The target is a DUF4286 domain-containing protein from Cytophagia.

Target sequence: MILYNVTVAVDKKVENEWIAWMKKTHIREVMETNQFEDYKFFKVLNTEDPEASSYSVQYFAAEMKNIQMYMAAFAPELQQKALLAWPNKIAAFRTLLETV

Starting minibinder sequence: SDQEKKELIGLYLKNLVYWYNFLDARANNPKLGEDDRKEAVEMMKKIKKMIEELEKIAGAGDLDRAIDKAMEFMMQL

Computed backbone of the complex, before any changes:
């Protein structure tokens, strides 16, 4: 099991709209690539940025091959759509985690 | 298979070119601030180096290393 974690810093002025868009559009589009078995979506609670909130969206893949296919074939379009929808409002940091 | 690995590397290279073109549009977007446009230009330079590195590794036949490196690059975008 591979966890593809995306940590997103989002401008507080658009936070609620961005959460709604994540739930209704972006996460659904990621899951529709059929590369992930499940997702979880969290707010990060221990941040001290007065202008931004941080969120963790976690996508669970069965194998590394799923991550490779997602990154090669699907991720660029979806990431660019996010940047175009939220100009100068979001920043993302990505990590890969493996079950121990 | 080596053919499947070469196809995956080809997709990553196409992906990096796609990112390069996206950032070029940002670098020339008058609605963005100057710092945002400069940041796009700097990332374009990094992507050009990423493409060159992947072509070198794949050209040397180290397909597994090329795939691992491509993943590393995509995680930075």
């Amino acid at each position: 099991m591979i966890l593809y974690n995306v940590t997103v810093a989002v401008d507080k002025k658009v936070e609620n709209e961005w959460i709604a868009w994540m739930k209704k559009t972006h996460i659904r589009e990621v899951m529709e690539t059929n590369q992930f078995e499940d997702y979880k979506f969290f707010k990060v609670l221990n941040t001290e940025d007065p202008e931004a909130s941080s969120y963790s969206v976690q996508y669970f893949a069965a194998e590394m091959k799923n991550i490779q296919m997602y990154m090669a074939a699907f991720a660029p379009e979806l990431q660019q759509k996010a940047l175009l929808a939220w100009p100068n409002k979001i920043a993302a940091f990505r990590t890969l985690l493996e079950t121990v | 298979s080596d053919q499947e690995k070469k196809e995956l590397i080809g997709l990553y290279l196409k992906n990096l070119v796609y990112w390069y073109n996206f950032l070029d549009a940002r670098a020339n977007n008058p609605k963005l601030g100057e710092d945002d446009r400069k940041e796009a230009v700097e990332m374009m330079k990094k992507i050009k180096k990423m493409i060159e590195e992947l072509e070198k590794i794949a050209g040397a036949g180290d397909l597994d290393r090329a795939i691992d490196k491509a993943m590393e690059f995509m995680m930075q975008l």

All structures and binding effects described here are computed, not measured.

The first round mutates binder leucine 11 to tyrosine, tyrosine 12 to methionine and tryptophan 19 to tyrosine, all in helix 1. Leu11 touches target Ala72, while Tyr12 meets target Met71 and Ala72 and hydrogen-bonds to the Gln68 backbone. Trp19 covers target Pro76, Gln79, Gln80 and Leu83. The result is a predicted loss, and the starting sequence remains the working design. No reliable model of the complex emerges, so contacts cannot explain the loss.

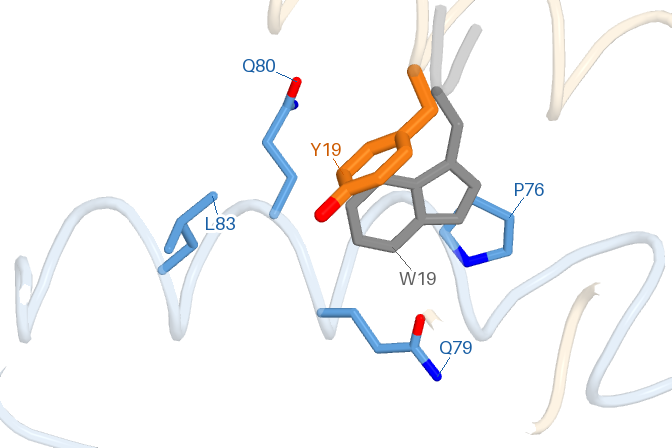
Tryptophan 19 to tyrosine, with the old side chain gray, the new one orange, and target Pro76, Gln79, Gln80 and Leu83 blue. Dashes in these pictures mark polar contacts in a single prediction; the description keeps to bonds found in a majority of the models.

Round two changes asparagine 15 to alanine, where binder helix 1 rests against target Pro76. A large predicted gain makes this the working design. Ala15 only grazes target Ala72 and Pro76, but its neighbors adjust: Leu11 trades target Ala72 for Met69, Tyr12 settles against target Gln68, and Tyr18 reaches target Glu77. A small, helix-favoring residue probably fits this spot better than an amide that is costly to shield from water.

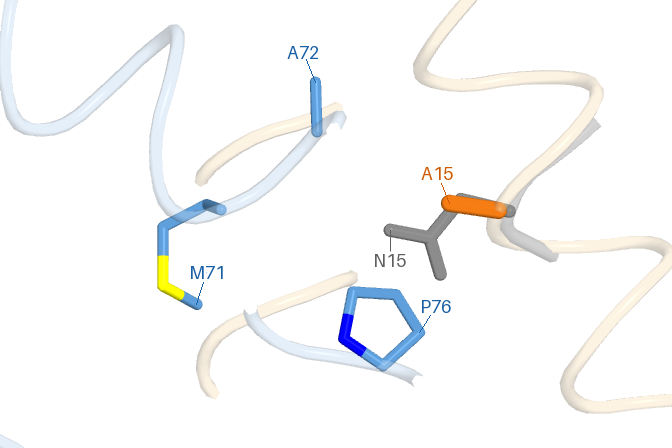
Asparagine 15 to alanine, beside target Met71, Ala72 and Pro76.

In round three, methionine 74 to glycine alters a helix 3 residue that lies against target Met71 and Pro76. The predicted loss is large. Gly74 merely brushes target Met71 and Arg94, the binder shifts, and its Tyr12 stops packing against target Gln68. Glycine likely leaves a hydrophobic gap and may also loosen the helix.

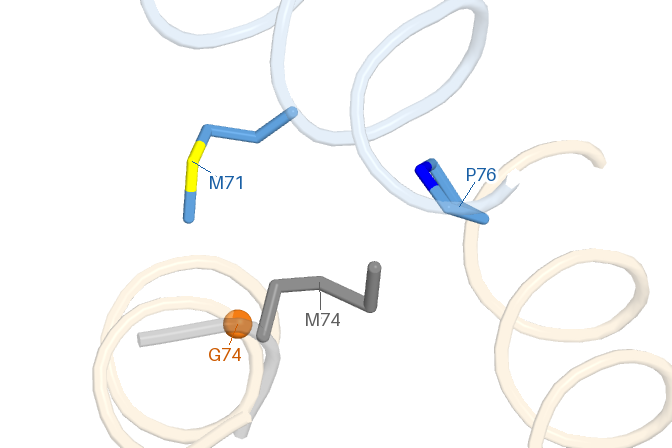
Methionine 74 to glycine, with target Met71 and Pro76.

Round four mutates tryptophan 19 to serine, at the binder's contact with target Pro76, Gln79, Gln80 and Leu83. This brings a large predicted loss. Ser19 scarcely reaches Pro76 and Gln80, and binder Ile67 parts from target Gln68. A small polar side chain seems a poor substitute for a bulky hydrophobic one here.

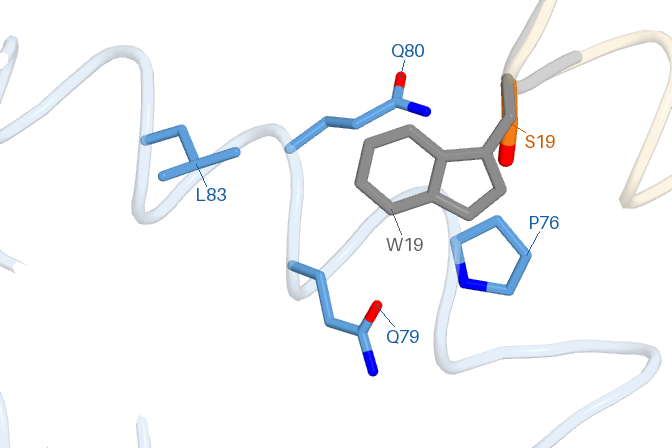
Tryptophan 19 to serine, facing target Pro76, Gln79, Gln80 and Leu83.

Round five combines glutamate 4 to glutamine, methionine 71 to valine and leucine 77 to tyrosine. Binder Glu4 has no lasting contact, its Met71 in helix 3 meets target Ile67, Gln68 and Met71, and its terminal Leu77 skims target Gln79 and Arg94. Together the mutations give a predicted loss. Gln4 stays free, Val71 keeps only Gln68, and the Tyr77 backbone hydrogen-bonds to Arg94. Binder Tyr12 also loses its packing against Gln68. Thinner packing may be responsible, but no single mutation can be blamed.

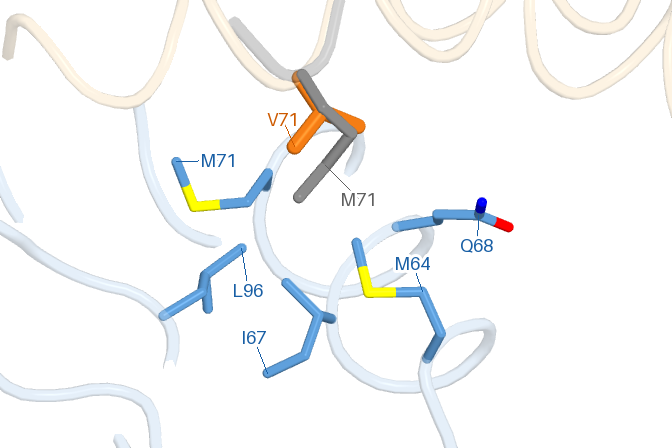
Methionine 71 to valine, among target Met64, Ile67, Gln68, Met71 and Leu96.

Round six brings alanine 15 to tryptophan, tryptophan 19 to asparagine and methionine 71 to phenylalanine. On the target, the alanine grazes Ala72 and Pro76, the tryptophan spans the patch from Pro76 to Leu83, and the methionine touches Ile67, Gln68 and Met71. A large predicted loss follows. The binder cannot be placed with confidence, so crowding at position 15 and lost bulk at 19 are only plausible causes.

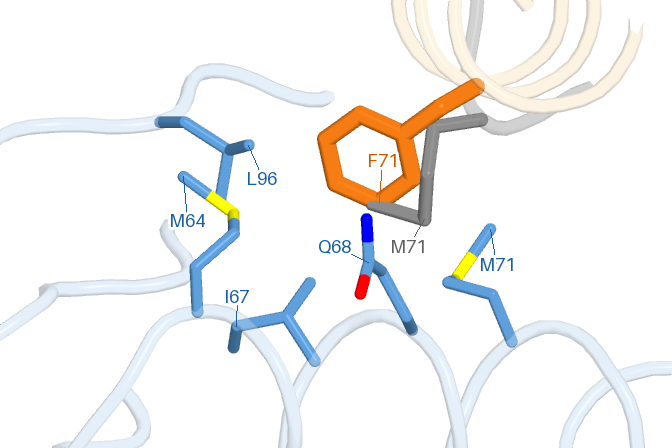
Methionine 71 to phenylalanine, near target Met64, Ile67, Gln68, Met71 and Leu96.

Round seven makes one mutation, methionine 71 to isoleucine, opposite target Ile67, Gln68 and Met71. Predicted binding is essentially unchanged, and the working design stands. Ile71 contacts target Met64 instead, while binder Leu11 leaves target Met69. One hydrophobic contact apparently substitutes for another.

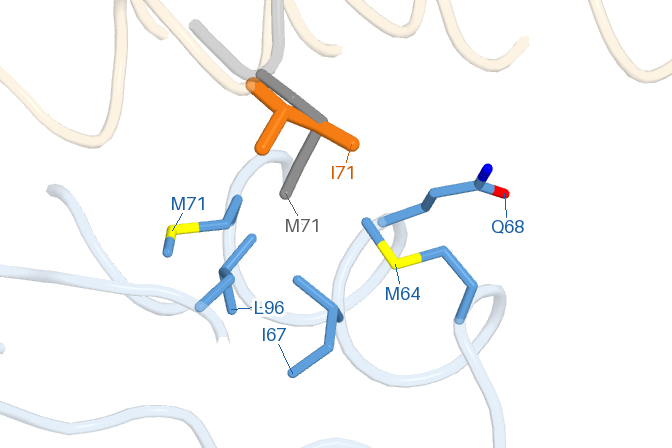
Methionine 71 to isoleucine, with target Met64, Ile67, Gln68, Met71 and Leu96.

Round eight joins tryptophan 19 to leucine, phenylalanine 22 to glutamine and leucine 77 to glutamine. The two helix 1 rings share target Gln80 and Leu83, with Trp19 extending to Pro76 and Gln79 and Phe22 to Leu84. Leu77 lightly touches target Gln79 and Arg94. The prediction shows neither gain nor loss, and the mutations are not kept. Leu19 has no stable contact, Gln22 retains Gln80, Gln77 behaves as the leucine did, and binder Met71 picks up target Met64. The contacts do not explain why so much packing can be spared.

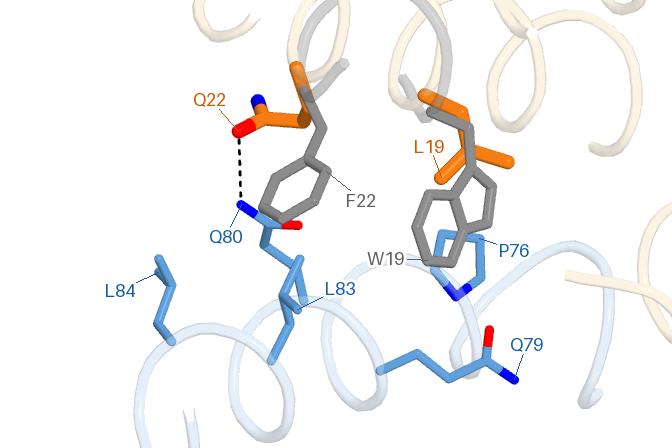
Tryptophan 19 to leucine and phenylalanine 22 to glutamine, opposite target Pro76, Gln79, Gln80, Leu83 and Leu84.

In round nine, leucine 8 to valine changes a helix 1 residue that leans on target Gln68. The outcome is a large predicted loss. Val8 makes no steady contact, and binder Tyr12 and Ile67 also cease packing against Gln68. This wider disturbance may matter more than the leucine's own contact.

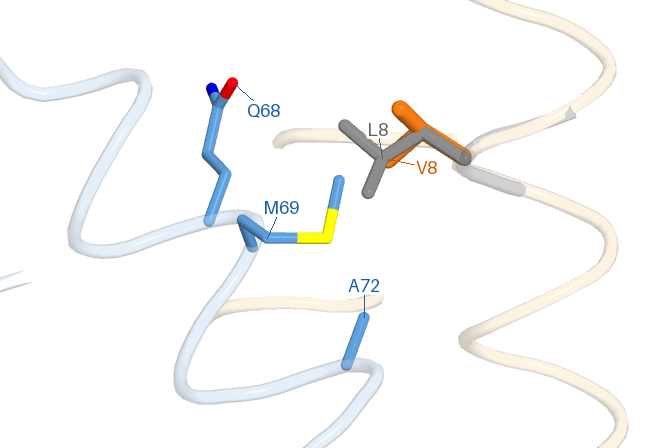
Leucine 8 to valine, beside target Gln68, Met69 and Ala72.

Round ten takes methionine 71 to valine alone, again opposite target Ile67, Gln68 and Met71. Predicted binding holds level, and the methionine stays. Val71 touches target Met64 and Gln68, and binder Leu11 loses target Met69. The loss in round five therefore probably involves the other mutations, alone or in combination with valine.

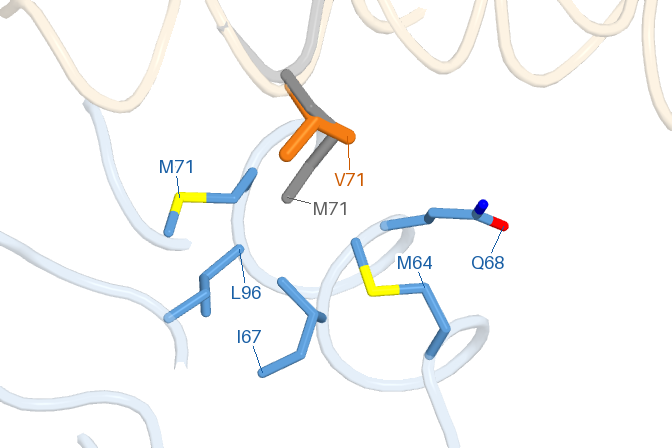
Methionine 71 to valine, facing target Met64, Ile67, Gln68, Met71 and Leu96.

Round eleven mutates tyrosine 18 to serine in helix 1, where the ring lies over target Pro76, Glu77 and Gln80. There is a predicted gain, and serine enters the working design. Ser18 gives up that packing and hydrogen-bonds to Gln80. This rather polar patch may prefer a polar side chain without a bulky ring.

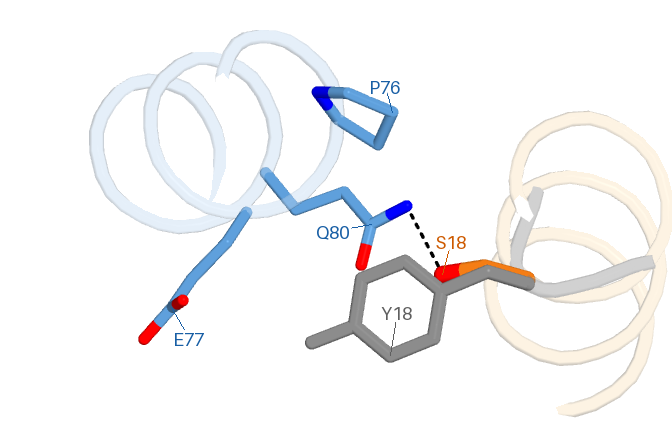
Tyrosine 18 to serine, with target Pro76, Glu77 and Gln80.

Round twelve combines tyrosine 12 to phenylalanine, leucine 23 to tyrosine and alanine 25 to glutamate, all in helix 1. Tyr12 touches target Gln68, Met71 and Ala72 and hydrogen-bonds to the Gln68 backbone, whereas the other two have no persistent contact. The set yields a predicted gain and is carried forward. Phe12 keeps the packing without the hydrogen bond, Tyr23 brushes target Leu83, and Glu25 stays off the target. The hydroxyl at position 12 thus looks dispensable, though the gain cannot be assigned to any one mutation.

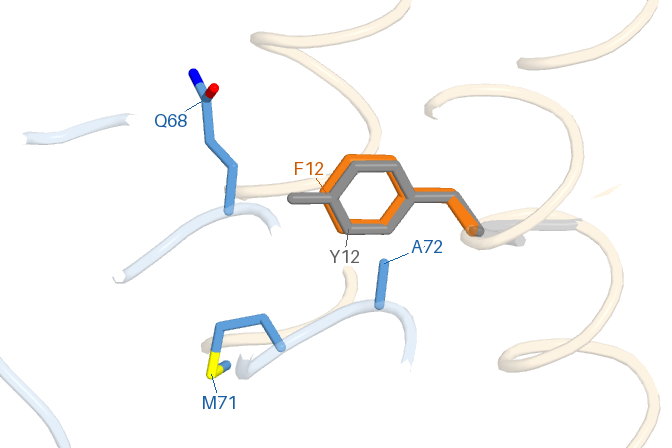
Tyrosine 12 to phenylalanine, against target Gln68, Met71 and Ala72.

In round thirteen, serine 18 to glutamine replaces the hydrogen-bond partner of target Gln80. The prediction hardly moves, so serine remains. Gln18 rests on target Pro76 and lacks that bond, which suggests that the earlier gain here owes more to removing tyrosine than to bonding with Gln80.

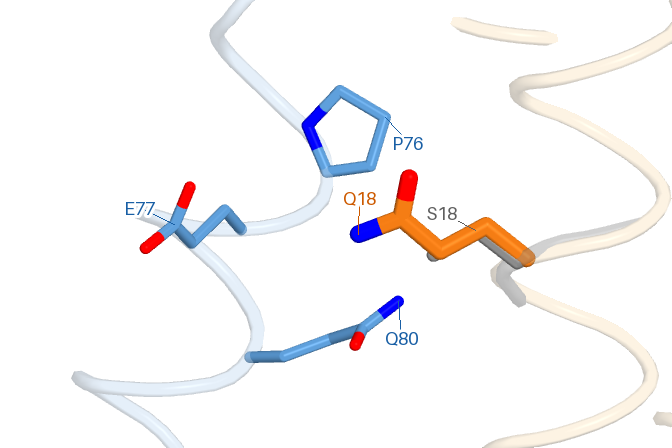
Serine 18 to glutamine, near target Pro76, Glu77 and Gln80.

Round fourteen changes leucine 8 to threonine at the contact with target Gln68. No appreciable gain or loss is predicted, and leucine is retained. Like the similarly shaped valine, Thr8 loses touch with the target, but this time the binder's other contacts survive. The working design has changed since round nine, so the difference could reflect either the side chain or its surroundings.

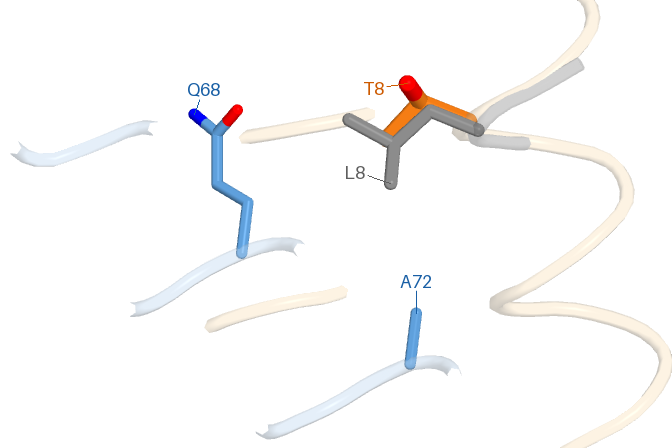
Leucine 8 to threonine, with target Gln68 and Ala72.

Round fifteen brings phenylalanine 22 to serine, methionine 74 to glycine and methionine 75 to phenylalanine. Phe22 contacts target Gln80, Leu83 and Leu84, and Met74 contacts target Met71 and Pro76. Met75, in helix 3, reaches target Met71 and the strand residues Tyr4, Arg94, Thr95 and Leu96. The combination produces a large predicted loss. Ser22 disengages, Gly74 forms a hydrogen bond between its backbone and that of Arg94, and Phe75 keeps only Met71 and Arg94. The binder shifts, and its Asp36 loses a hydrogen bond to target Asn88. Glycine 74, costly alone in round three, may account for much of this.

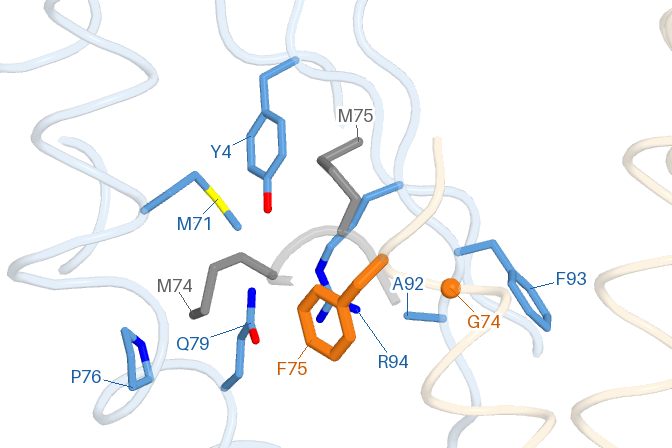
Methionine 75 to phenylalanine and methionine 74 to glycine, among target residues including Tyr4, Met71, Pro76 and Arg94.

Round sixteen mutates aspartate 36 to glutamate, leucine 63 to proline and leucine 77 to phenylalanine. Asp36 in helix 2 hydrogen-bonds to Asn88 in a target loop, Leu63 in helix 3 has no regular contact, and Leu77 grazes target Gln79 and Arg94. Predicted binding is about the same, leaving the working design in place. Glu36 preserves the bond, Pro63 stays off the target, and the Phe77 backbone bonds to Arg94, while binder Met75 loses target Tyr4. These effects may offset one another, although proline would ordinarily strain a helix.

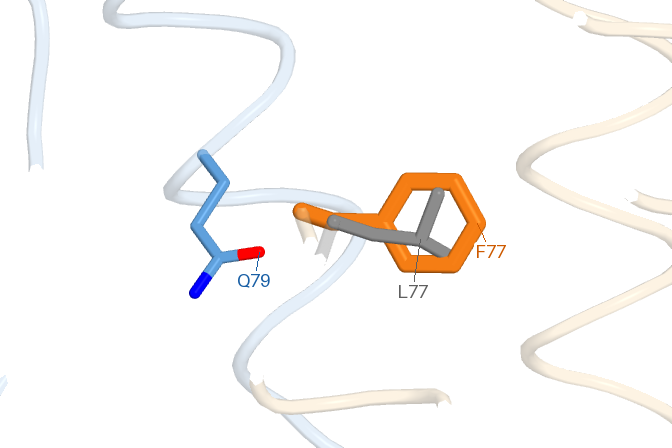
Leucine 77 to phenylalanine, beside target Gln79.

The best design overall is that of round twelve, a large predicted gain over the start with a confidently modelled interface. It carries asparagine 15 to alanine, tyrosine 18 to serine, tyrosine 12 to phenylalanine, leucine 23 to tyrosine and alanine 25 to glutamate.

Final sequence: SDQEKKELIGLFLKALVSWYNFYDERANNPKLGEDDRKEAVEMMKKIKKMIEELEKIAGAGDLDRAIDKAMEFMMQL

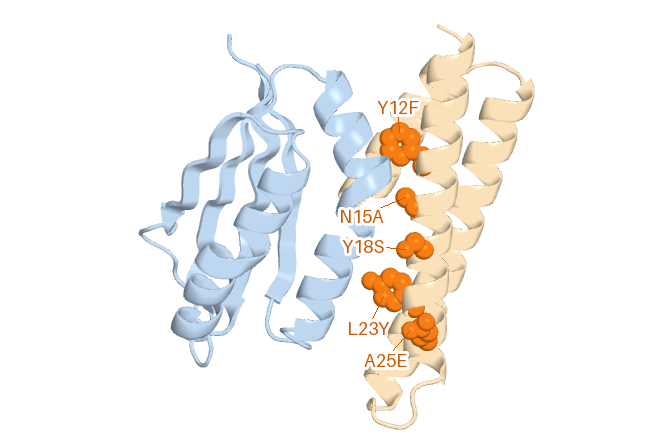
The final complex, with the target pale blue, the binder pale orange and the side chains that differ from the start as orange spheres.

Against this target, the predictions favor a largely hydrophobic face built from binder helices 1 and 3. In helix 1, Leu8, Leu11 and an aromatic residue at 12 cover the target from Gln68 to Ala72, while Trp19 and Phe22 cover Pro76 to Leu84. Between them, less bulk is favored, with alanine at 15 and a nonaromatic polar residue, serine or glutamine, at 18. In helix 3, Met74 and Met75 supply long, flexible hydrophobic chains around target Met71, with Met75 reaching the strands. Binder Ile67 adds packing against target Gln68, and binder position 71 accepts methionine, isoleucine or valine. Either acidic residue at 36 can bond to target Asn88.

The predictions disfavor glycine at 74, serine at 19 and valine at 8, each a large loss on its own. These warnings do not extend to every replacement, since threonine at 8 is tolerated in a later working design, and leucine at 19 is tolerated alongside glutamines at 22 and 77.